# Antibody Fv variants against a 2Fe-2S ferredoxin-type protein

The target was a 2Fe-2S ferredoxin-type domain-containing protein from Bacteroidota, possibly just one domain of it. Its binding site consisted mostly of loops, including a cysteine-rich stretch, with smaller contributions from strands and a helix.

Target sequence: MNMKEKNPPTEAEKLDSVQVTLTLNGNTKHIQWNKQMPLLDAILNAGIDVPYSCCRGNCGTCVCKLEEGEVRLRRNFVLSEIHLRQGLILACVSAPISKSIKINYDQLY

Starting Fv: VH: QVQLVQSGAEVKKPGSSVKVSCKASGYNFLRYFMSWVRQAPGQGLEWIGGIIAIIDHINYNAKFQGRVTITVDKSTTTAYMELSSLRSEDTAVYFCARVGLRPKAMALDVWGQGTTVTVSS VL: DIQMTQSPSSLSASVGDRVTITCKASQSVSNELAWYQQKPGKAPKFLIYAASNLASGVPDRFSGSGSGTDFTLTISSLQPEDFATYFCQQYRDLPFTFGQGTKLEIK

Structure prediction before any mutation:
Amino acid sequence: MNMKEKNPPTEAEKLDSVQVTLTLNGNTKHIQWNKQMPLLDAILNAGIDVPYSCCRGNCGTCVCKLEEGEVRLRRNFVLSEIHLRQGLILACVSAPISKSIKINYDQLY
Amino acid sequence: QVQLVQSGAEVKKPGSSVKVSCKASGYNFLRYFMSWVRQAPGQGLEWIGGIIAIIDHINYNAKFQGRVTITVDKSTTTAYMELSSLRSEDTAVYFCARVGLRPKAMALDVWGQGTTVTVSS
Amino acid sequence: DIQMTQSPSSLSASVGDRVTITCKASQSVSNELAWYQQKPGKAPKFLIYAASNLASGVPDRFSGSGSGTDFTLTISSLQPEDFATYFCQQYRDLPFTFGQGTKLEIK
Repeated sequence: MNMKEKNPPTEAEKLDSVQVTLTLNGNTKHIQWNKQMPLLDAILNAGIDVPYSCCRGNCGTCVCKLEEGEVRLRRNFVLSEIHLRQGLILACVSAPISKSIKINYDQLY
Repeated sequence: QVQLVQSGAEVKKPGSSVKVSCKASGYNFLRYFMSWVRQAPGQGLEWIGGIIAIIDHINYNAKFQGRVTITVDKSTTTAYMELSSLRSEDTAVYFCARVGLRPKAMALDVWGQGTTVTVSS
Repeated sequence: DIQMTQSPSSLSASVGDRVTITCKASQSVSNELAWYQQKPGKAPKFLIYAASNLASGVPDRFSGSGSGTDFTLTISSLQPEDFATYFCQQYRDLPFTFGQGTKLEIK
């Protein structure tokens, strides 16, 4: 069993993670995204209450807008090509590509 | 409070169509997946399909694919389910039901009162 | 599709009895299992989510347990208002699927 560190991330962990700027309910929050987990898990681990349901890319409730940076969707049964061009992502199945991202839960279009 | 209020009972002839409405109130309609479920007399529950309005994404149970159309009207927060080419075995109570959000609930946490559809000559 | 099989199909019990209803999934659904109570002429009532968590307002005589493929609903001391049909439902994969129901009748 690999134990997750309970302490604040080390300098090495910060370099091995993605910087996330998140807009929710008019507030801007900043979190560290461990590259070994989906984006949603990083947001929830930071204590931020965001909408989600299926966690498998099937229902779309975890949708948010990617304003800056890049992610890869591990699965996508819900977002069309048009949605993807508009910058929509599914947080529950997003894996990191870029070193920093900016996402928005309040304004998708 | 959270409510799902459905349209009234319908009697239909075989070969016709029925469209059932489900007016949602008291919550953010766009962010919840809305399901349709039916129950034939004396039978269990059968999932028909569902929609999440924020992205207009629809899932159908393959059993109903080609006969069912699920839509929403975002301005009235109303979901619709239309079933065509009706047969007597489509006689059932049709429910709308909301899929809950985590961490609290992941199931069909709020149900409409049901709409009885009777298909007979 | 994931098949859900309930046992028993029906059972008779008296007020005050402890009753147990089981639900088996044809493949693992992890803990993504709900229970519903339905009285005649009414919509199903949401009882339990995530196999073991009571929905708001549900009395604590109801409990759920299990993970993977085998799940149990228990009513620890049956009350008159508990006579109903009970359904399990998996929400792991679409299509959502339900058990065939267990009718709980007064003895």

Structures and outcomes alike were computed rather than measured, with each binding change reflecting how a model rated that variant's interface. Numbering runs sequentially along each chain and follows no antibody scheme. Binder residues carry the label VH or VL, and unlabelled residues belong to the target. Each candidate was made from, and compared with, the best design at that point, called the baseline.

## 1. VH M106L

With VH M106L applied, contact with the target was expected to weaken. In CDR-H3, the methionine lay against Ser53 and Cys54, whereas leucine reached only Cys54. The two are similarly hydrophobic, so the longer, unbranched methionine probably followed the shape of this loop better. The starting design remained the baseline.

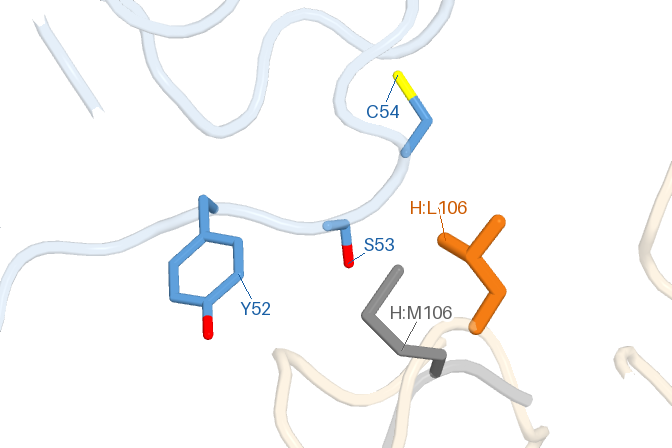
VH M106L beside Tyr52, Ser53 and Cys54, with the old side chain in gray, the new one in orange and target residues in blue. The close-ups each come from a single predicted structure, whose polar contacts are dashed; the text follows the consensus of the predictions, so the two can differ.

## 2. VL D93Q

Computed binding for VL D93Q was essentially unaltered. The CDR-L3 aspartate formed a salt bridge with Arg56, and the neutral glutamine found no lasting partner. This particular charge pair apparently contributed little, as can happen when water competes for both groups. The mutation was not kept.

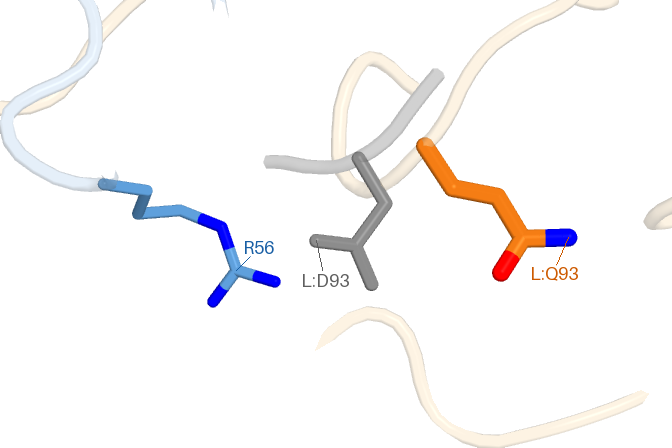
VL D93Q shown with target Arg56.

## 3. VH I54L

The predicted effect of VH I54L was strongly unfavorable for binding. The CDR-H2 isoleucine rested on Val63 and Leu108, and its backbone hydrogen-bonded to Tyr109. The leucine variant could not be placed reliably on the target, leaving no new contacts to compare. Moving the side chain's branch point may have spoiled a close fit, and isoleucine stayed.

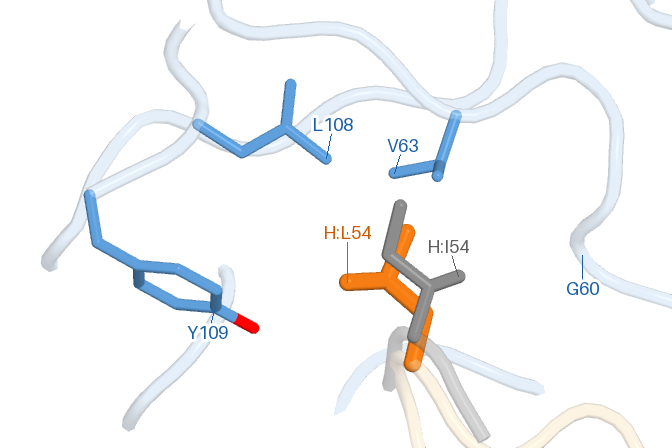
VH I54L among target Gly60, Val63, Leu108 and Tyr109.

## 4. VH R31W

When VH R31W was introduced, binding was predicted to weaken. The CDR-H1 arginine lay against Pro51 and hydrogen-bonded to the backbone of Thr61, Val63 and Tyr105. Tryptophan touched Pro51, Val63 and Leu108 but made none of those bonds. Nonpolar contact seemed a poor substitute for a guanidinium group, which can donate to several backbone carbonyls at once. Arginine was retained.

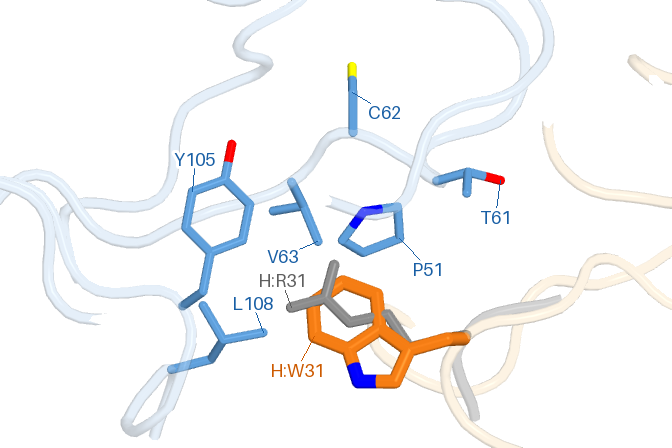
VH R31W with target Pro51, Thr61, Val63, Tyr105 and Leu108.

## 5. VH F33I

For VH F33I, the computed result was tighter binding. The CDR-H1 phenylalanine only grazed Cys59 and Thr61, while the smaller isoleucine settled against both. A compact aliphatic group probably suited this part of the loop better than a flat ring.

Contacts also shifted elsewhere. VH Arg102 gained a salt bridge with Asp49 and exchanged its hydrogen bond to the Ser53 backbone for one to the Val50 backbone, while VH Ile54 lost contact with Val63. This candidate became the baseline.

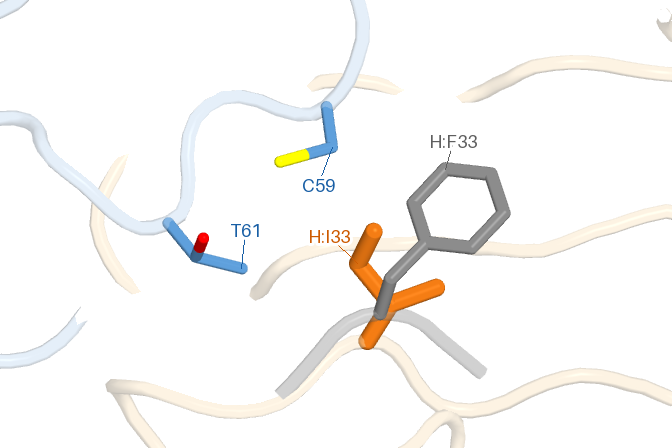
VH F33I next to target Cys59 and Thr61.

## 6. VH R31Q

VH R31Q had a strongly unfavorable effect on modelled binding. The arginine had engaged Pro51 and the backbone of Thr61, Val63 and Tyr105, but the glutamine variant gave no trustworthy bound arrangement. Glutamine can donate hydrogen bonds, yet it is shorter and uncharged. Together with the tryptophan result, this suggested a need for arginine's reach and charged tip. The baseline stood.

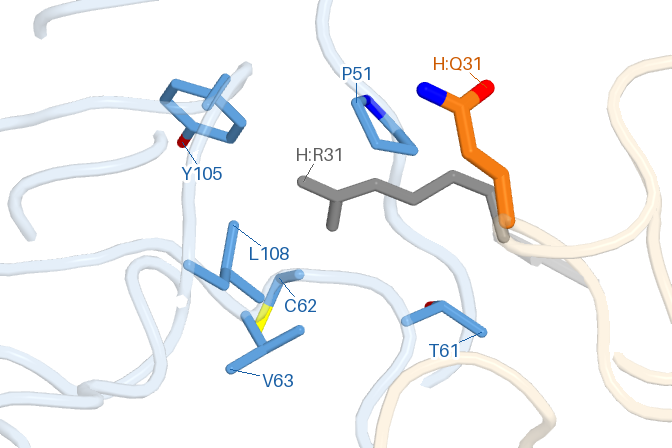
VH R31Q, laid onto the earlier design's pose, with target Pro51, Thr61, Val63 and Tyr105.

## 7. VH K104M/M106H

With VH K104M/M106H applied, contact with the target was expected to weaken sharply. In CDR-H3, the lysine had lain along Tyr52 and Cys55, and its replacement held neither. Histidine at VH 106 touched and hydrogen-bonded to Ser53 but gave up methionine's contacts with Cys54 and Cys59. VH Arg102 also lost its links to Asp49 and Val50. The new polar bonds apparently could not offset these losses, although neither mutation could be blamed alone. Both were dropped.

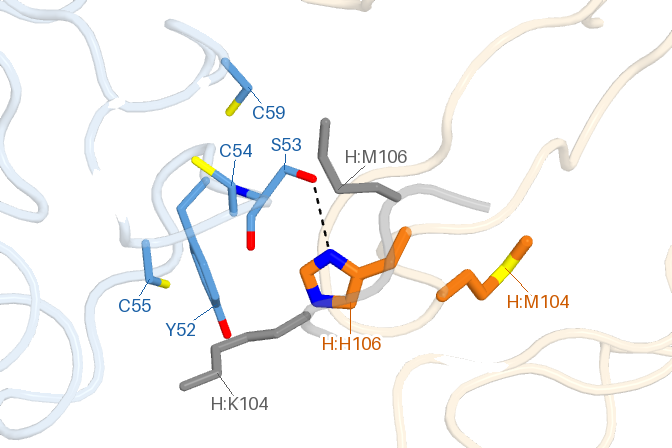
VH K104M/M106H with target Tyr52, Ser53, Cys54, Cys55 and Cys59.

## 8. VH I54M / VL R92E

Computed binding for VH I54M / VL R92E was weaker. Methionine preserved the isoleucine's contact with Leu108 and backbone bond to Tyr109. In CDR-L3, the arginine had sat near the like-charged Arg56 while bonding to it through its own backbone. Glutamate might seem a natural partner for Arg56, but it formed no stable contact at all.

VH Arg102 also traded Asp49 and Val50 for the Ser53 backbone. The separate effects of the two mutations remained unknown, and neither was kept.

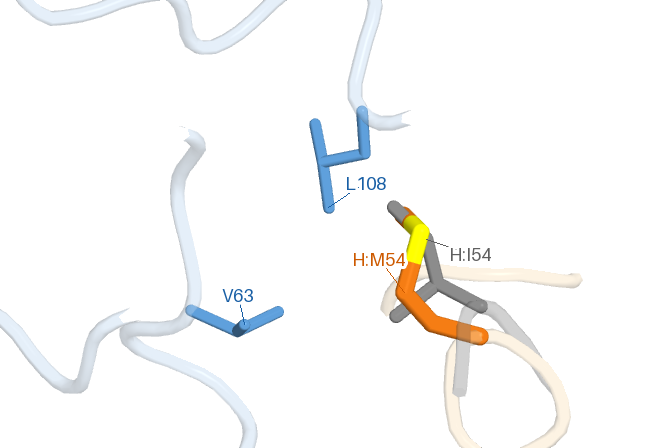
VH I54M beside target Val63 and Leu108.

## 9. VH A105T / VL E32Y

The predicted effect of VH A105T / VL E32Y was strongly unfavorable for binding. The CDR-H3 alanine had made a backbone hydrogen bond to Ser53, and the CDR-L1 glutamate a salt bridge with Arg56. Neither replacement engaged the target consistently, and VH Arg31 lost its bond to the Tyr105 backbone. Added bulk at either position could have disturbed the fit. The baseline was unchanged.

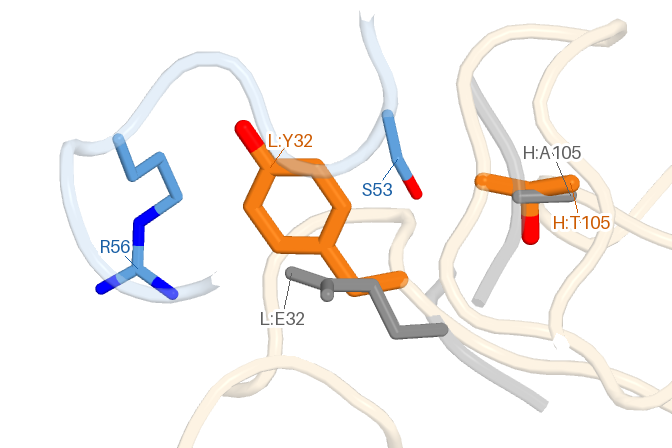
VH A105T / VL E32Y with target Ser53 and Arg56.

## 10. VL E32W

When VL E32W was applied alone, binding was predicted to weaken greatly. Like tyrosine, tryptophan gave up the Arg56 salt bridge and made no persistent contact in return. An aromatic residue here was therefore enough for a large setback, plausibly through its bulk as well as the lost charge. Glutamate stayed.

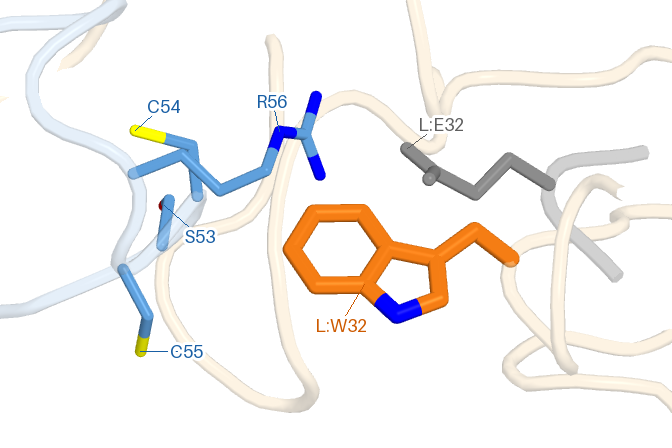
VL E32W with target Ser53, Cys54, Cys55 and Arg56.

## 11. VH R102G

For VH R102G, the computed result was tighter binding. The CDR-H3 arginine had paired with Asp49, bonded to the Val50 backbone and leaned on Tyr52. Glycine replaced all of this with a backbone-to-backbone hydrogen bond to Tyr52. Having no side chain, glycine can adopt backbone angles that other residues disfavor, which may have let the two loops meet more comfortably. This candidate became the baseline, with VH F33I carried along.

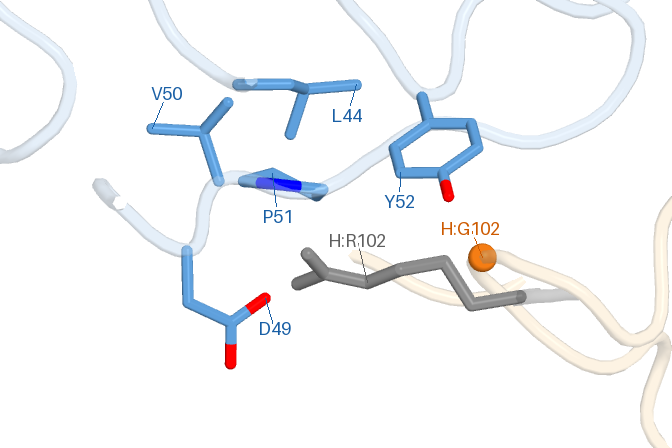
VH R102G with target Leu44, Asp49, Val50, Pro51 and Tyr52.

## 12. VH A105G / VL L94Y

VH A105G / VL L94Y had a favorable effect on modelled binding. Alanine and glycine at VH 105 both merely brushed Ser53. In CDR-L3, leucine had no regular partner, whereas tyrosine hydrogen-bonded to the Asn58 backbone. Some packing was lost: VH Arg31 with Val63, VH Ile33 with Thr61, and VH Ile52 with Gly60.

The gain could have come from a polar residue at VL 94, a more pliable CDR-H3, or the combination. Both mutations entered the baseline.

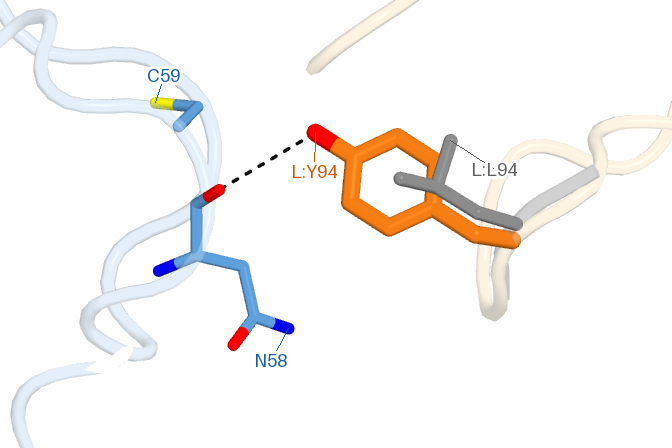
VL L94Y beside target Asn58 and Cys59.

## 13. VH M106G / VL Y94L

With VH M106G / VL Y94L applied, contact with the target was expected to weaken. Glycine made a backbone bond to Ser53 but could not cover Cys54 and Cys59 as methionine had. Restoring leucine removed the bond to Asn58. In addition, VH Gly100 lost its backbone bond to Ser53, and VH Leu101 left Pro51. Removing the methionine may have unsettled CDR-H3, though this pair did not isolate that effect. Neither mutation was carried forward.

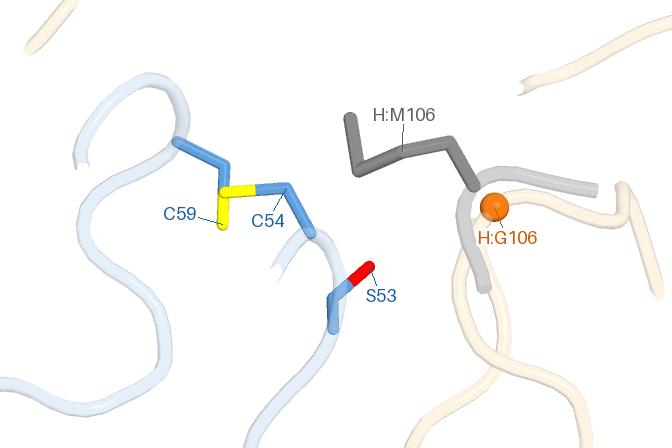
VH M106G with target Ser53, Cys54 and Cys59.

## 14. VL Y94N

Computed binding for VL Y94N was about the same. The shorter asparagine lost tyrosine's hydrogen bond to the Asn58 backbone and made no steady contact of its own. That bond thus seemed dispensable, which cautioned against crediting it for the gain in candidate 12 or blaming its loss for candidate 13. Tyrosine remained in the baseline.

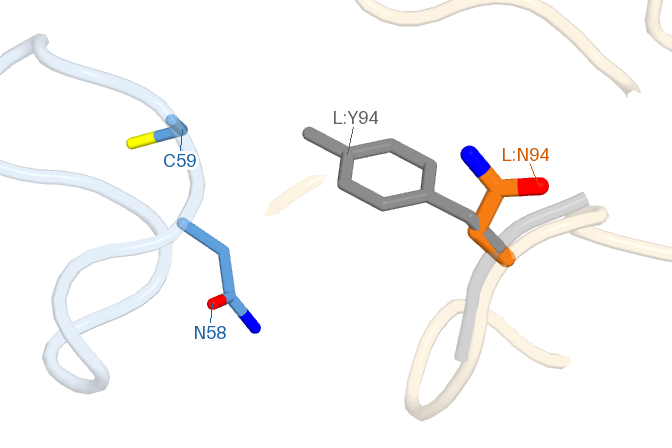
VL Y94N shown with target Asn58 and Cys59.

## 15. VH M106W

The predicted effect of VH M106W was unfavorable for binding. Tryptophan kept methionine's contacts with Cys54 and Cys59 and extended to Ser53 and Asn58. VH Leu101 gained contact with Thr61, while VL Tyr94 lost its bond to Asn58. These contacts did not readily explain the decline, though a rigid ring may have fitted less easily than a flexible chain. Methionine was retained.

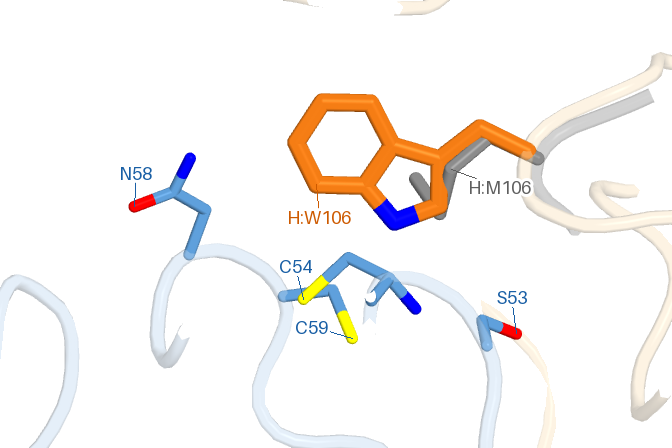
VH M106W among target Ser53, Cys54, Asn58 and Cys59.

## 16. VH L101F/G102P

When VH L101F/G102P was introduced, binding was predicted to weaken sharply. Phenylalanine kept leucine's contact with Pro51 and added Thr61. Proline rested against Tyr52 but lost glycine's backbone bond to it. The bonds from VH Gly100 to Ser53 and VL Tyr94 to Asn58 also disappeared. Proline restricts the backbone and lacks an amide hydrogen, making it a plausible cause, but phenylalanine was not tested separately. The pair was discarded.

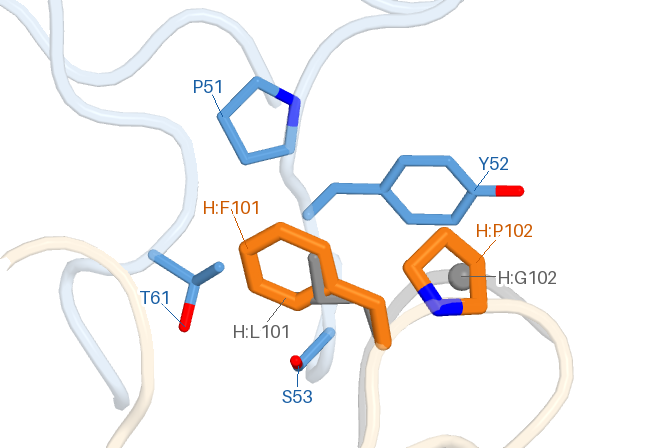
VH L101F/G102P with target Pro51, Tyr52, Ser53 and Thr61.

## 17. VH G102V

For VH G102V, the computed result was much weaker binding. Valine preserved the backbone bond to Tyr52 and added side-chain contact with it. VH Ile33 and VH Leu101 both reached Thr61, VH His57 bonded to the Val78 backbone, and only the bond from VL Tyr94 to Asn58 was lost.

The contacts did not account for so large a drop. Since glycine had also outperformed arginine, backbone freedom or minimal size probably mattered here. Glycine stayed.

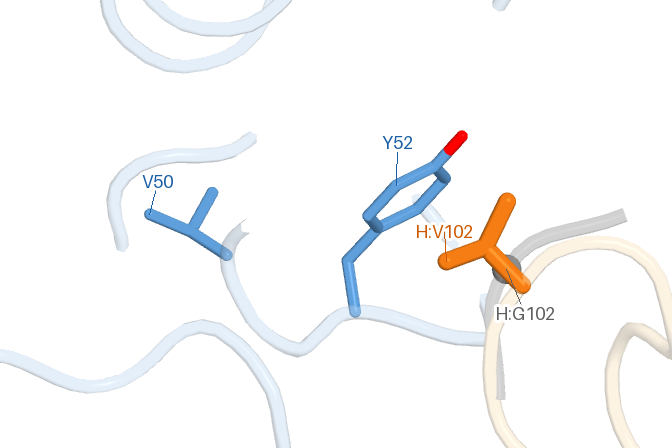
VH G102V beside target Val50 and Tyr52.

## 18. VH I52L/H57F

VH I52L/H57F had a roughly neutral effect on modelled binding. In CDR-H2, leucine touched Gly60 where isoleucine had touched Thr61. Phenylalanine kept histidine's contact with Val78 and added Cys59. Elsewhere, VH Ile55 gained packing against His83, and VL Glu32 lost its salt bridge with Arg56. The gains and losses may have cancelled, and the baseline was kept.

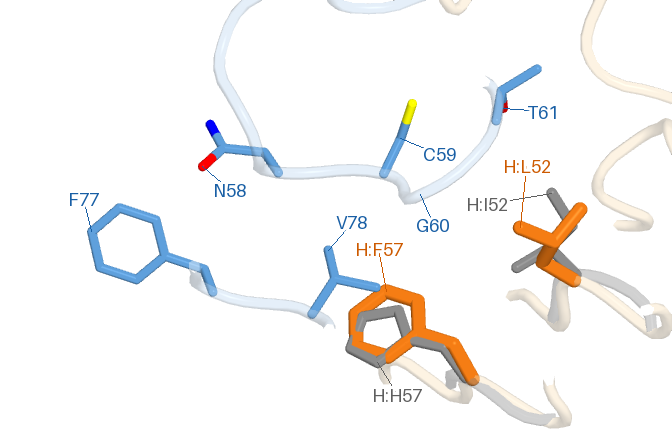
VH I52L/H57F with target Cys59, Gly60, Thr61, Phe77 and Val78.

## Final design

The best design overall was candidate 12, which carried VH F33I/R102G/A105G and VL L94Y. Its predicted binding was far better than that of the start, and its interface was modelled with confidence.

Final Fv: VH: QVQLVQSGAEVKKPGSSVKVSCKASGYNFLRYIMSWVRQAPGQGLEWIGGIIAIIDHINYNAKFQGRVTITVDKSTTTAYMELSSLRSEDTAVYFCARVGLGPKGMALDVWGQGTTVTVSS VL: DIQMTQSPSSLSASVGDRVTITCKASQSVSNELAWYQQKPGKAPKFLIYAASNLASGVPDRFSGSGSGTDFTLTISSLQPEDFATYFCQQYRDYPFTFGQGTKLEIK

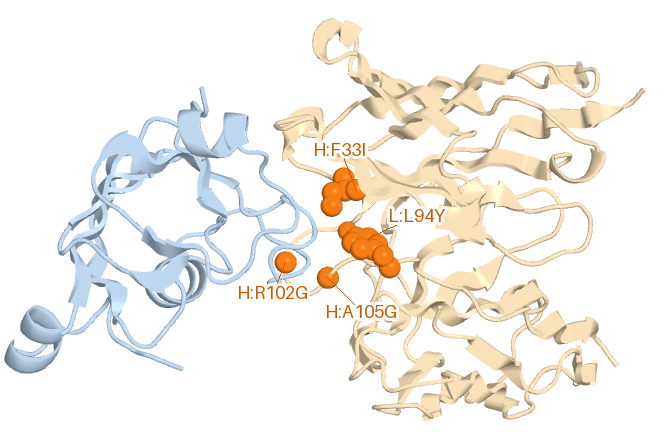
The whole final complex, with the target in pale blue, the binder in pale orange and side chains that differ from the start as orange spheres.

## What the predictions favored

In CDR-H1, the predictions favored arginine at VH 31, reaching the backbone of Thr61, Val63 and Tyr105, and a compact isoleucine at VH 33 against Cys59. In CDR-H2, they favored isoleucine at VH 54 against Leu108, alongside VH Ile55, which met Val63 and His83 and was never varied.

CDR-H3 did best with glycine at VH 102, paired with the Tyr52 backbone, and flexible methionine at VH 106 over Cys54 and Cys59. Glycine at VH 105 was supported only jointly with VL L94Y. Near Arg56, glutamate was preferred at VL 32. There was more latitude at VL 93 and VL 94, which accepted glutamine and asparagine respectively, and VH I52L/H57F was tolerated as a pair.

The predictions argued against tryptophan or glutamine at VH 31, leucine at VH 54, valine or arginine at VH 102, leucine or tryptophan at VH 106, and a bulky aromatic at VL 32. Proline at VH 102 was also suspect. On this loop-rich surface, they generally favored well-fitted side chains and a pliable CDR-H3 over added bulk, even when the larger residue touched more of the target.